A phenylalanine on a loop of the target, a disulfide oxidoreductase, was the landmark of this site, with side chains from the second and third helices of a 66-residue minibinder gathered around it.

Target sequence: MEHVSVVVYGADVICASCVNAPTSKDIYDWLQPLLKRKYPNISFKYTYIDITKDNDNLTDHDLQFIERIEQDELFYPLITMNDEYVADGYIQTKQITRFIDQKLVNE

Starting binder: NPLPDVREIRRLVAYALRTGEYRRIIPRLFNVRNRALEELPDEADRERVRREGNAAIRALQALAAQ

Predicted complex (target, then binder):
Amino acid sequence: MEHVSVVVYGADVICASCVNAPTSKDIYDWLQPLLKRKYPNISFKYTYIDITKDNDNLTDHDLQFIERIEQDELFYPLITMNDEYVADGYIQTKQITRFIDQKLVNE
Amino acid sequence: NPLPDVREIRRLVAYALRTGEYRRIIPRLFNVRNRALEELPDEADRERVRREGNAAIRALQALAAQ
Repeated sequence: MEHVSVVVYGADVICASCVNAPTSKDIYDWLQPLLKRKYPNISFKYTYIDITKDNDNLTDHDLQFIERIEQDELFYPLITMNDEYVADGYIQTKQITRFIDQKLVNE
Repeated sequence: NPLPDVREIRRLVAYALRTGEYRRIIPRLFNVRNRALEELPDEADRERVRREGNAAIRALQALAAQ
């Protein structure tokens, strides 16, 4: 069975400028039950990557996305699916569901 | 004459600078950026709004952190 690979690139720091915003790990934890409920027929594989740590086994796509965050082109948390951009910084349910509906279900 | 979305970004920044409501305005800037990225047909326009939106967000994040 093929899986849709979901990656959340995040940072494990408390954002002093982000009062009341969920952490990157909060987004990672929230995403799993959301997708299971809305797409019970899709098999997802979830990975959390802390961009501030020494990570082993990063793919070339992981390195490209992390570089874009470091160059201030993208905000963490960054969500990708099958190595494609979904949303960054301020994550809304509709960004995720629209991506899946347009790119994964209706291909 | 700037894009409507760029004008909205600038209005939100001006409001945040006047009121000090940096953290409250950041999600609104993201909303303008996200809508433009999805809806604007021209790639140059999307890139303009992304650049202006991201710069505004980072500036307000820096002010909020002081």

That residue was F75, and the binder's F30, N54, I57 and R58 all leaned against it. Nearby, the target offered the acidic D72 and D88, the ring of Y90, and a loop running from A16 to V19. Structures and outcomes alike were computed: each verdict came from a predicted interface, and nothing was measured. Each mutant was built on and compared with the reference, the best design up to that point.

## F30E+Q61E

Set against the starting design, F30E+Q61E was far inferior in predicted binding. The binder's F30 had nestled against target F75, G89 and Y90, while its Q61 rested on target S17. The mutant could not be placed reliably. A carboxylate would be a poor partner for those aromatic rings, which probably contributed, although the two substitutions were not separated.

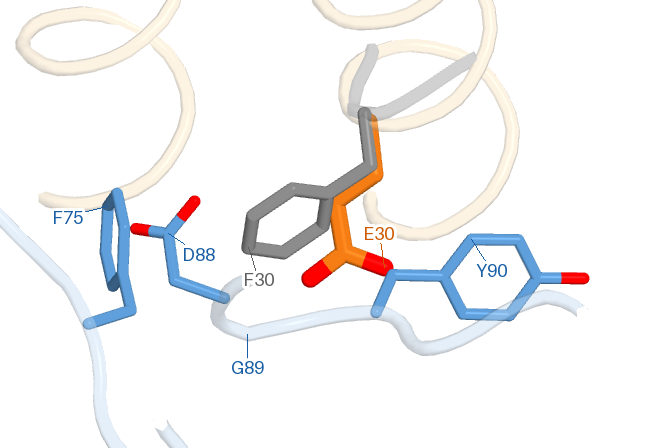
F30E overlaid on the reference pose, with the old side chain gray, the new one orange, and target F75, D88, G89 and Y90 blue. The close-ups each come from a single predicted structure, whose polar contacts are dashed; a bond that most other predictions lack is treated as absent in the text.

## R33V+Q61T

R33V+Q61T was expected to weaken binding severely. The binder's R33 had held target D88 by both a salt bridge and a hydrogen bond to its backbone, neither of which a valine side chain can make. No trustworthy complex emerged. Losing that grip was a plausible cause, with the change to binder Q61, beside target S17, a possible contributor.

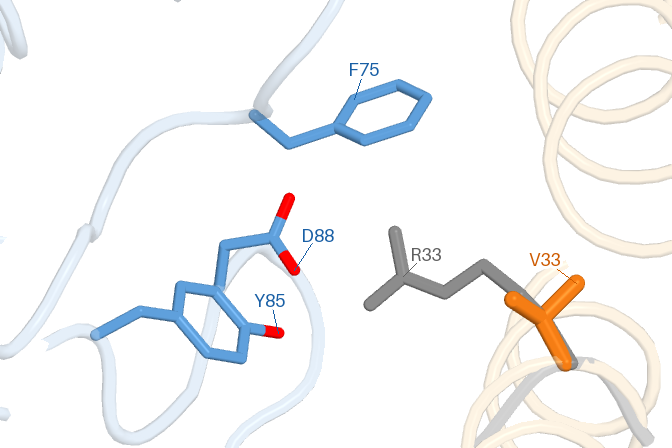
R33V overlaid on the reference pose, with target F75, Y85 and D88.

## R23S+N54G

With R23S+N54G, modelled binding went down. Binder R23 had hydrogen-bonded to the backbone of target A16 and lain along S17 and V19, which serine only grazed. Binder N54 had bonded to the backbone of target E73 and pressed on F75, which glycine hardly reached. Elsewhere, binder R33 gained contact with F75 but lost its bond to the D88 backbone, and binder N31 let go of target Q92. The shorter side chains seemed to loosen the fit beyond their own positions.

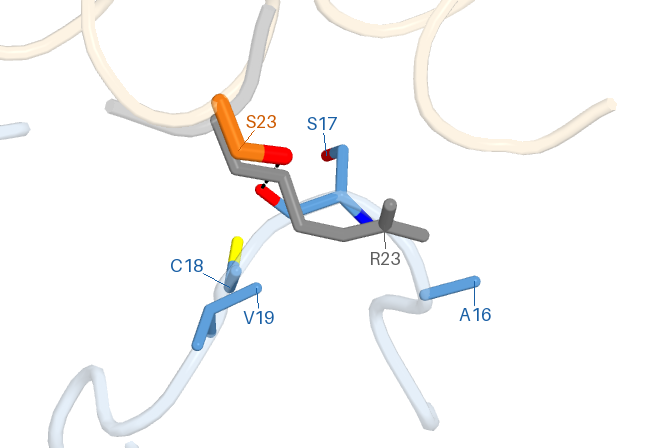
R23S beside target A16, S17, C18 and V19.

## I26E+E38Y

Swapped into the reference, I26E+E38Y left predicted binding about the same and was not kept. Binder I26 had only brushed target S17, and glutamate there found no lasting partner. At binder position 38, tyrosine still lay against target R98 but gave up the salt bridge. Binder R23 also slipped off target V19, and binder R33 again traded its D88 backbone bond for contact with F75. Either the lost interactions were dispensable or the new packing offset them.

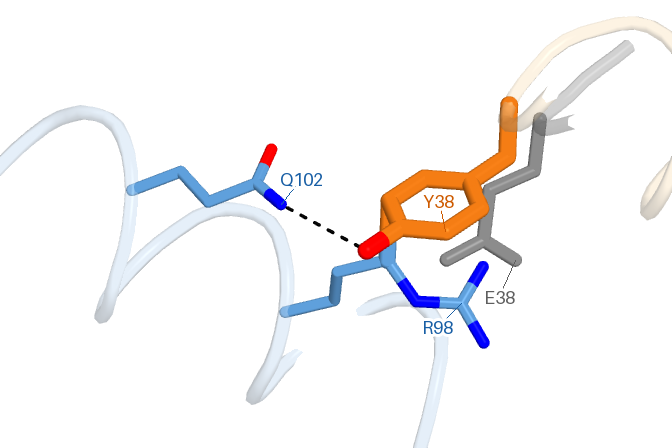
E38Y with target R98 and Q102.

## R23Y+F30V

What R23Y+F30V did to computed binding was weaken it greatly. No dependable pose remained, so only the old contacts offered clues. Valine was probably too small to span target F75, G89 and Y90 as F30 had, and tyrosine may have been unable to copy arginine's approach to the target's A16 backbone.

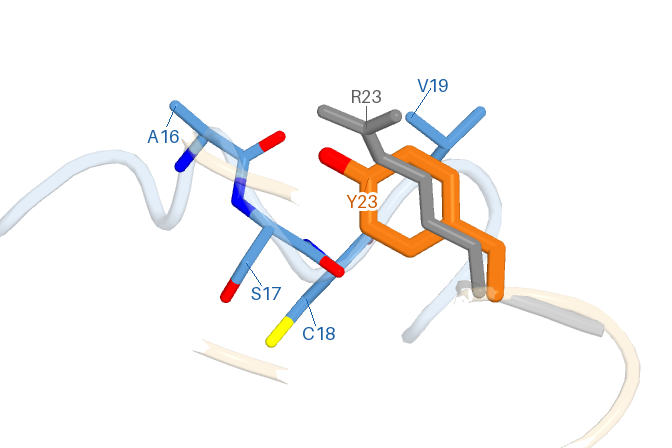
R23Y overlaid on the reference pose, with target A16 through V19.

## F30T+N54Q

The F30T+N54Q mutant fell far below the reference in predicted binding, and its placement was uncertain. Threonine put a small polar group where a ring had met target F75 and Y90. Glutamine kept the amide of binder N54 but carried it one carbon farther out, perhaps too far for the bond to the target's E73 backbone.

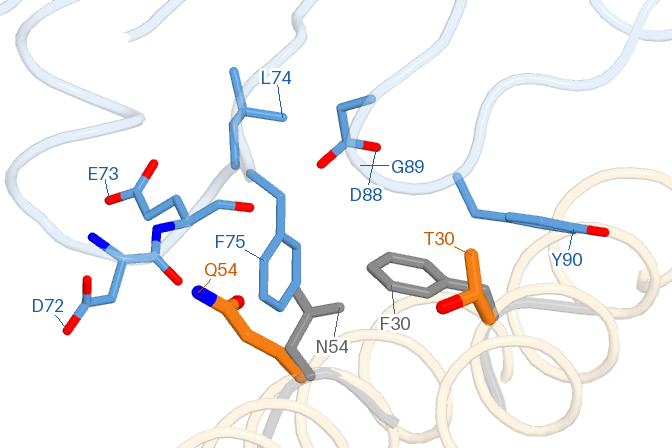
F30T+N54Q overlaid on the reference pose, with target residues including E73, F75 and Y90.

## N34D+A55R

N34D+A55R was expected to improve binding, and it replaced the starting design as the reference. Binder N34 had only skimmed target Y90, Q92 and Q95, whereas aspartate formed a hydrogen bond with Q95. A carboxylate is a good acceptor for a glutamine amide, and this may have outweighed its closeness to the like charge of target D88. Binder R55 made no persistent target contact, but an indirect contribution could not be excluded.

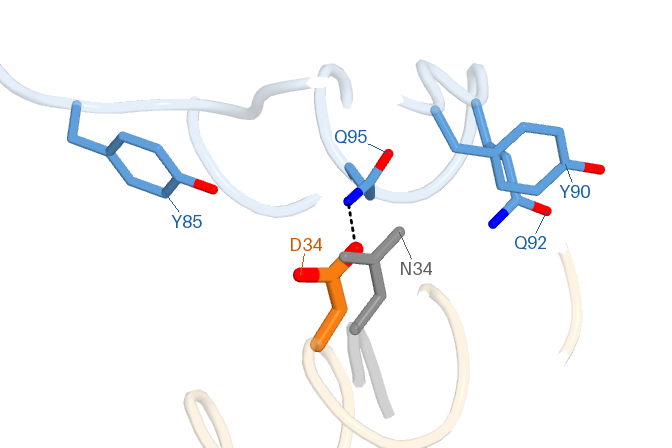
N34D among target Y85, Y90, Q92 and Q95.

## F30L+R50E

Predicted binding dropped steeply with F30L+R50E, leaving no credible pose. Leucine kept the hydrophobic character of F30 but not its flat ring, which may matter against target F75 and Y90. Binder R50 had bonded to the backbone of target E73 while sitting near the like-charged target R68. Glutamate might have eased that repulsion, but it could not donate the hydrogen bond, so either substitution could have been responsible.

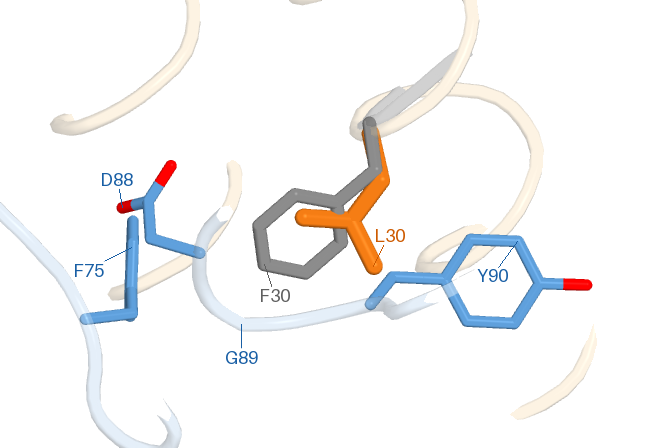
F30L overlaid on the reference pose, with target F75, D88, G89 and Y90.

## D34E+N54H

Introduced into the reference, D34E+N54H badly impaired modelled binding. Glutamate kept the charge of binder D34 yet lost the hydrogen bond to target Q95. Histidine still touched target F75 but no longer bonded to the E73 backbone. Both losses suggested that these polar contacts depended on exact length and geometry, which charge or bulk alone could not replace.

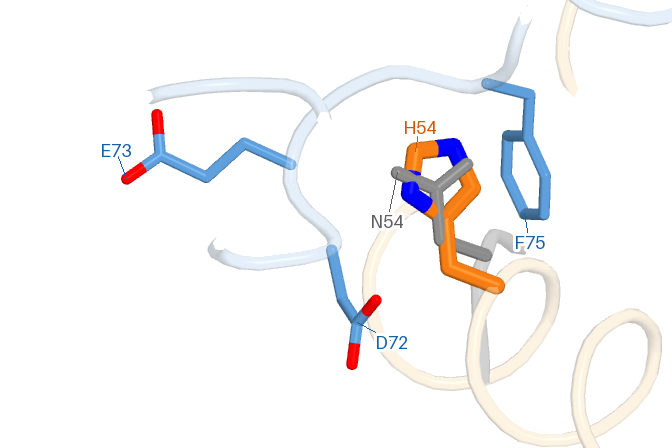
N54H beside target D72, E73 and F75.

## N31R+D34N

The net effect of N31R+D34N was to leave predicted binding much as it was, so the reference stood. Binder position 31 gave up its hydrogen bond to target Q92, and the arginine instead lay against target Y90 and bonded to it. The restored binder N34 picked up Q92, bonded to the Y90 backbone and rested on target Q95. This polar patch apparently accepted more than one arrangement of partners.

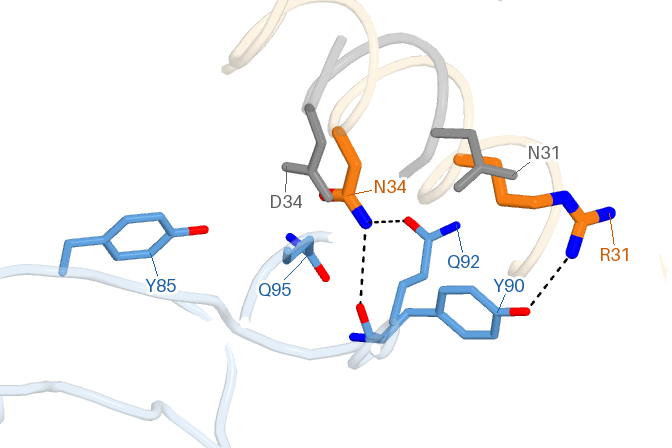
N31R+D34N with target Y85, Y90, Q92 and Q95.

## R33E+A64S

Compared with the reference, R33E+A64S was far poorer in computed binding and could not be positioned with confidence. Reversing the charge at binder position 33 would turn the salt bridge with target D88 into a repulsion. Binder A64 had made only glancing contact with target S17, so R33E was the likelier cause, though it was not tested alone.

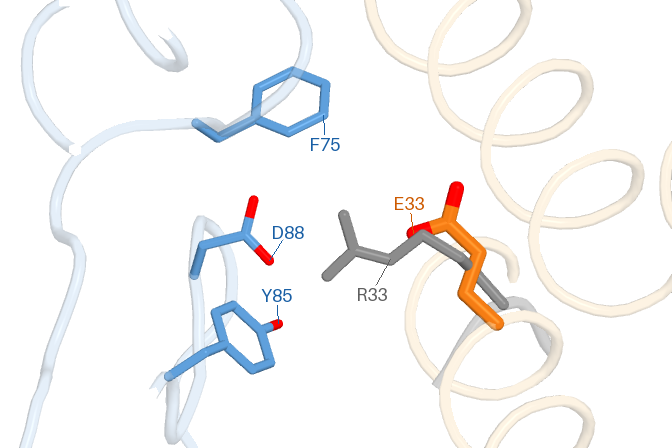
R33E overlaid on the reference pose, with target F75, Y85 and D88.

## F30G+R33Y

F30G+R33Y was expected to weaken binding drastically, and it gave no reliable complex. Glycine removed the entire side chain that had met target F75, G89 and Y90, and may also have destabilized the binder's second helix. Tyrosine brought a ring one turn away, evidently without rescuing the fit, and offered no positive charge for target D88.

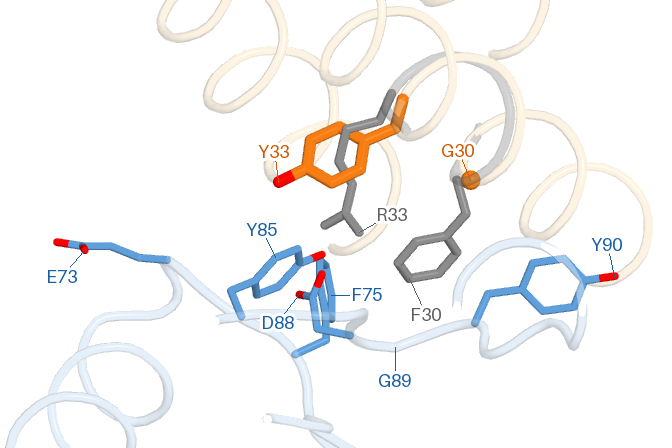
F30G+R33Y overlaid on the reference pose, with target residues including F75, D88 and Y90.

## R33V+D34E

With R33V+D34E, modelled binding fell sharply, and the pose was left unresolved. The binder's R33 and D34 had engaged target D88 and Q95, respectively. Removing the arginine while keeping an acid next door would leave D88 facing a negative charge without its salt-bridge partner, a plausible reason for the collapse.

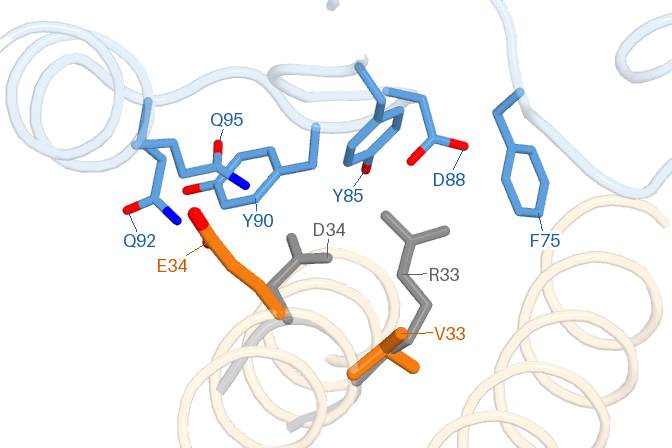
R33V+D34E overlaid on the reference pose, with target residues including D88, Q92 and Q95.

## R18Q+D34N

Placed in the reference, R18Q+D34N impaired predicted binding. Position 18, on the binder's first helix, had no stable target contact before or after. Asparagine at binder position 34 exchanged the bond to target Q95 for bonds to Q92 and the Y90 backbone, so the contacts did not readily explain the decline. The same reversion had been tolerated alongside N31R; either that arginine had compensated, or R18 mattered indirectly.

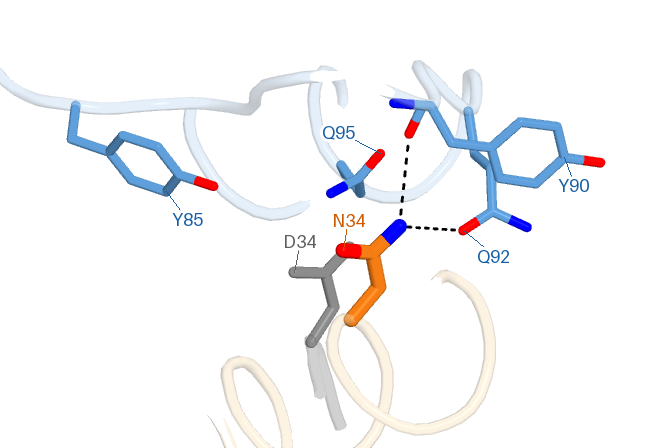
D34N among target Y85, Y90, Q92 and Q95.

## I25T+E47D

What I25T+E47D did to computed binding was strengthen it, and this mutant became the reference. Neither binder position, 25 on the second helix or 47 on the third, held a steady contact with the target in either form. The contacts therefore did not account for the gain, and a subtle adjustment of the helices was only a conjecture.

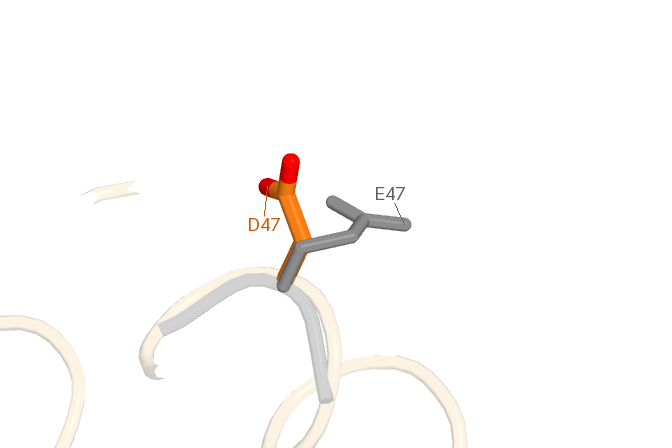
E47D on the binder, with no target residue near enough to draw.

## P27I+A64D

Against the reference, P27I+A64D came out inferior in predicted binding and was dropped. Isoleucine lay on target Y90, as proline had, while aspartate scarcely reached target S17, where alanine had sat closely in this reference. That looser contact could have been the cost, as could losing the proline's influence on the shape of the binder's second helix.

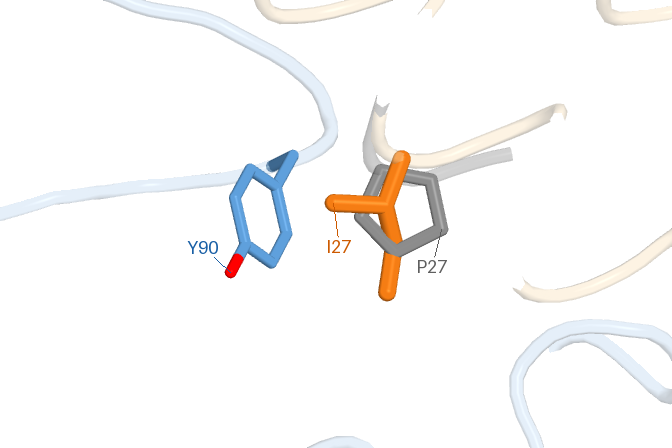
P27I beside target Y90.

## What the target wanted

The best design carried I25T+N34D+E47D+A55R. Its predicted binding was far better than that of the start, and its interface was modelled with confidence.

Final binder: NPLPDVREIRRLVAYALRTGEYRRTIPRLFNVRDRALEELPDEADRDRVRREGNRAIRALQALAAQ

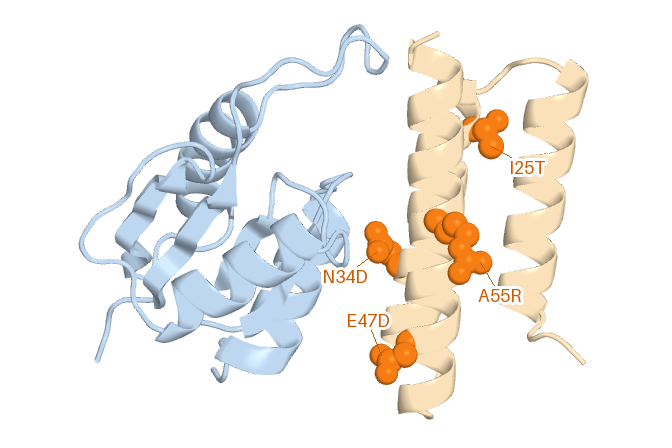
The whole final complex, with the target pale blue, the binder pale orange and the side chains that differ from the start as orange spheres.

Because substitutions always came in pairs, the preferences at single positions remained inferences. The predictions most consistently favored a phenylalanine at binder position 30, against target F75, G89 and Y90, and an arginine at 33, paired with target D88. They also favored an asparagine at 54 for the target's E73 backbone and a long arginine at 23 for the loop around target S17. At binder position 34 they favored a short aspartate reaching target Q95, with asparagine comparable when accompanied by R31. Binder I57 and R58 completed the surroundings of F75, with R58 pairing with target D72, but neither was varied.

The changes to avoid, by these predictions, were replacing the ring at binder position 30, even with leucine, removing or reversing the positive charge at 33, and altering the reach of the side chains that bonded to the target's backbone. There appeared to be more freedom at binder positions 26, 31 and 38, and positions outside the interface were worth varying once the central contacts were in place.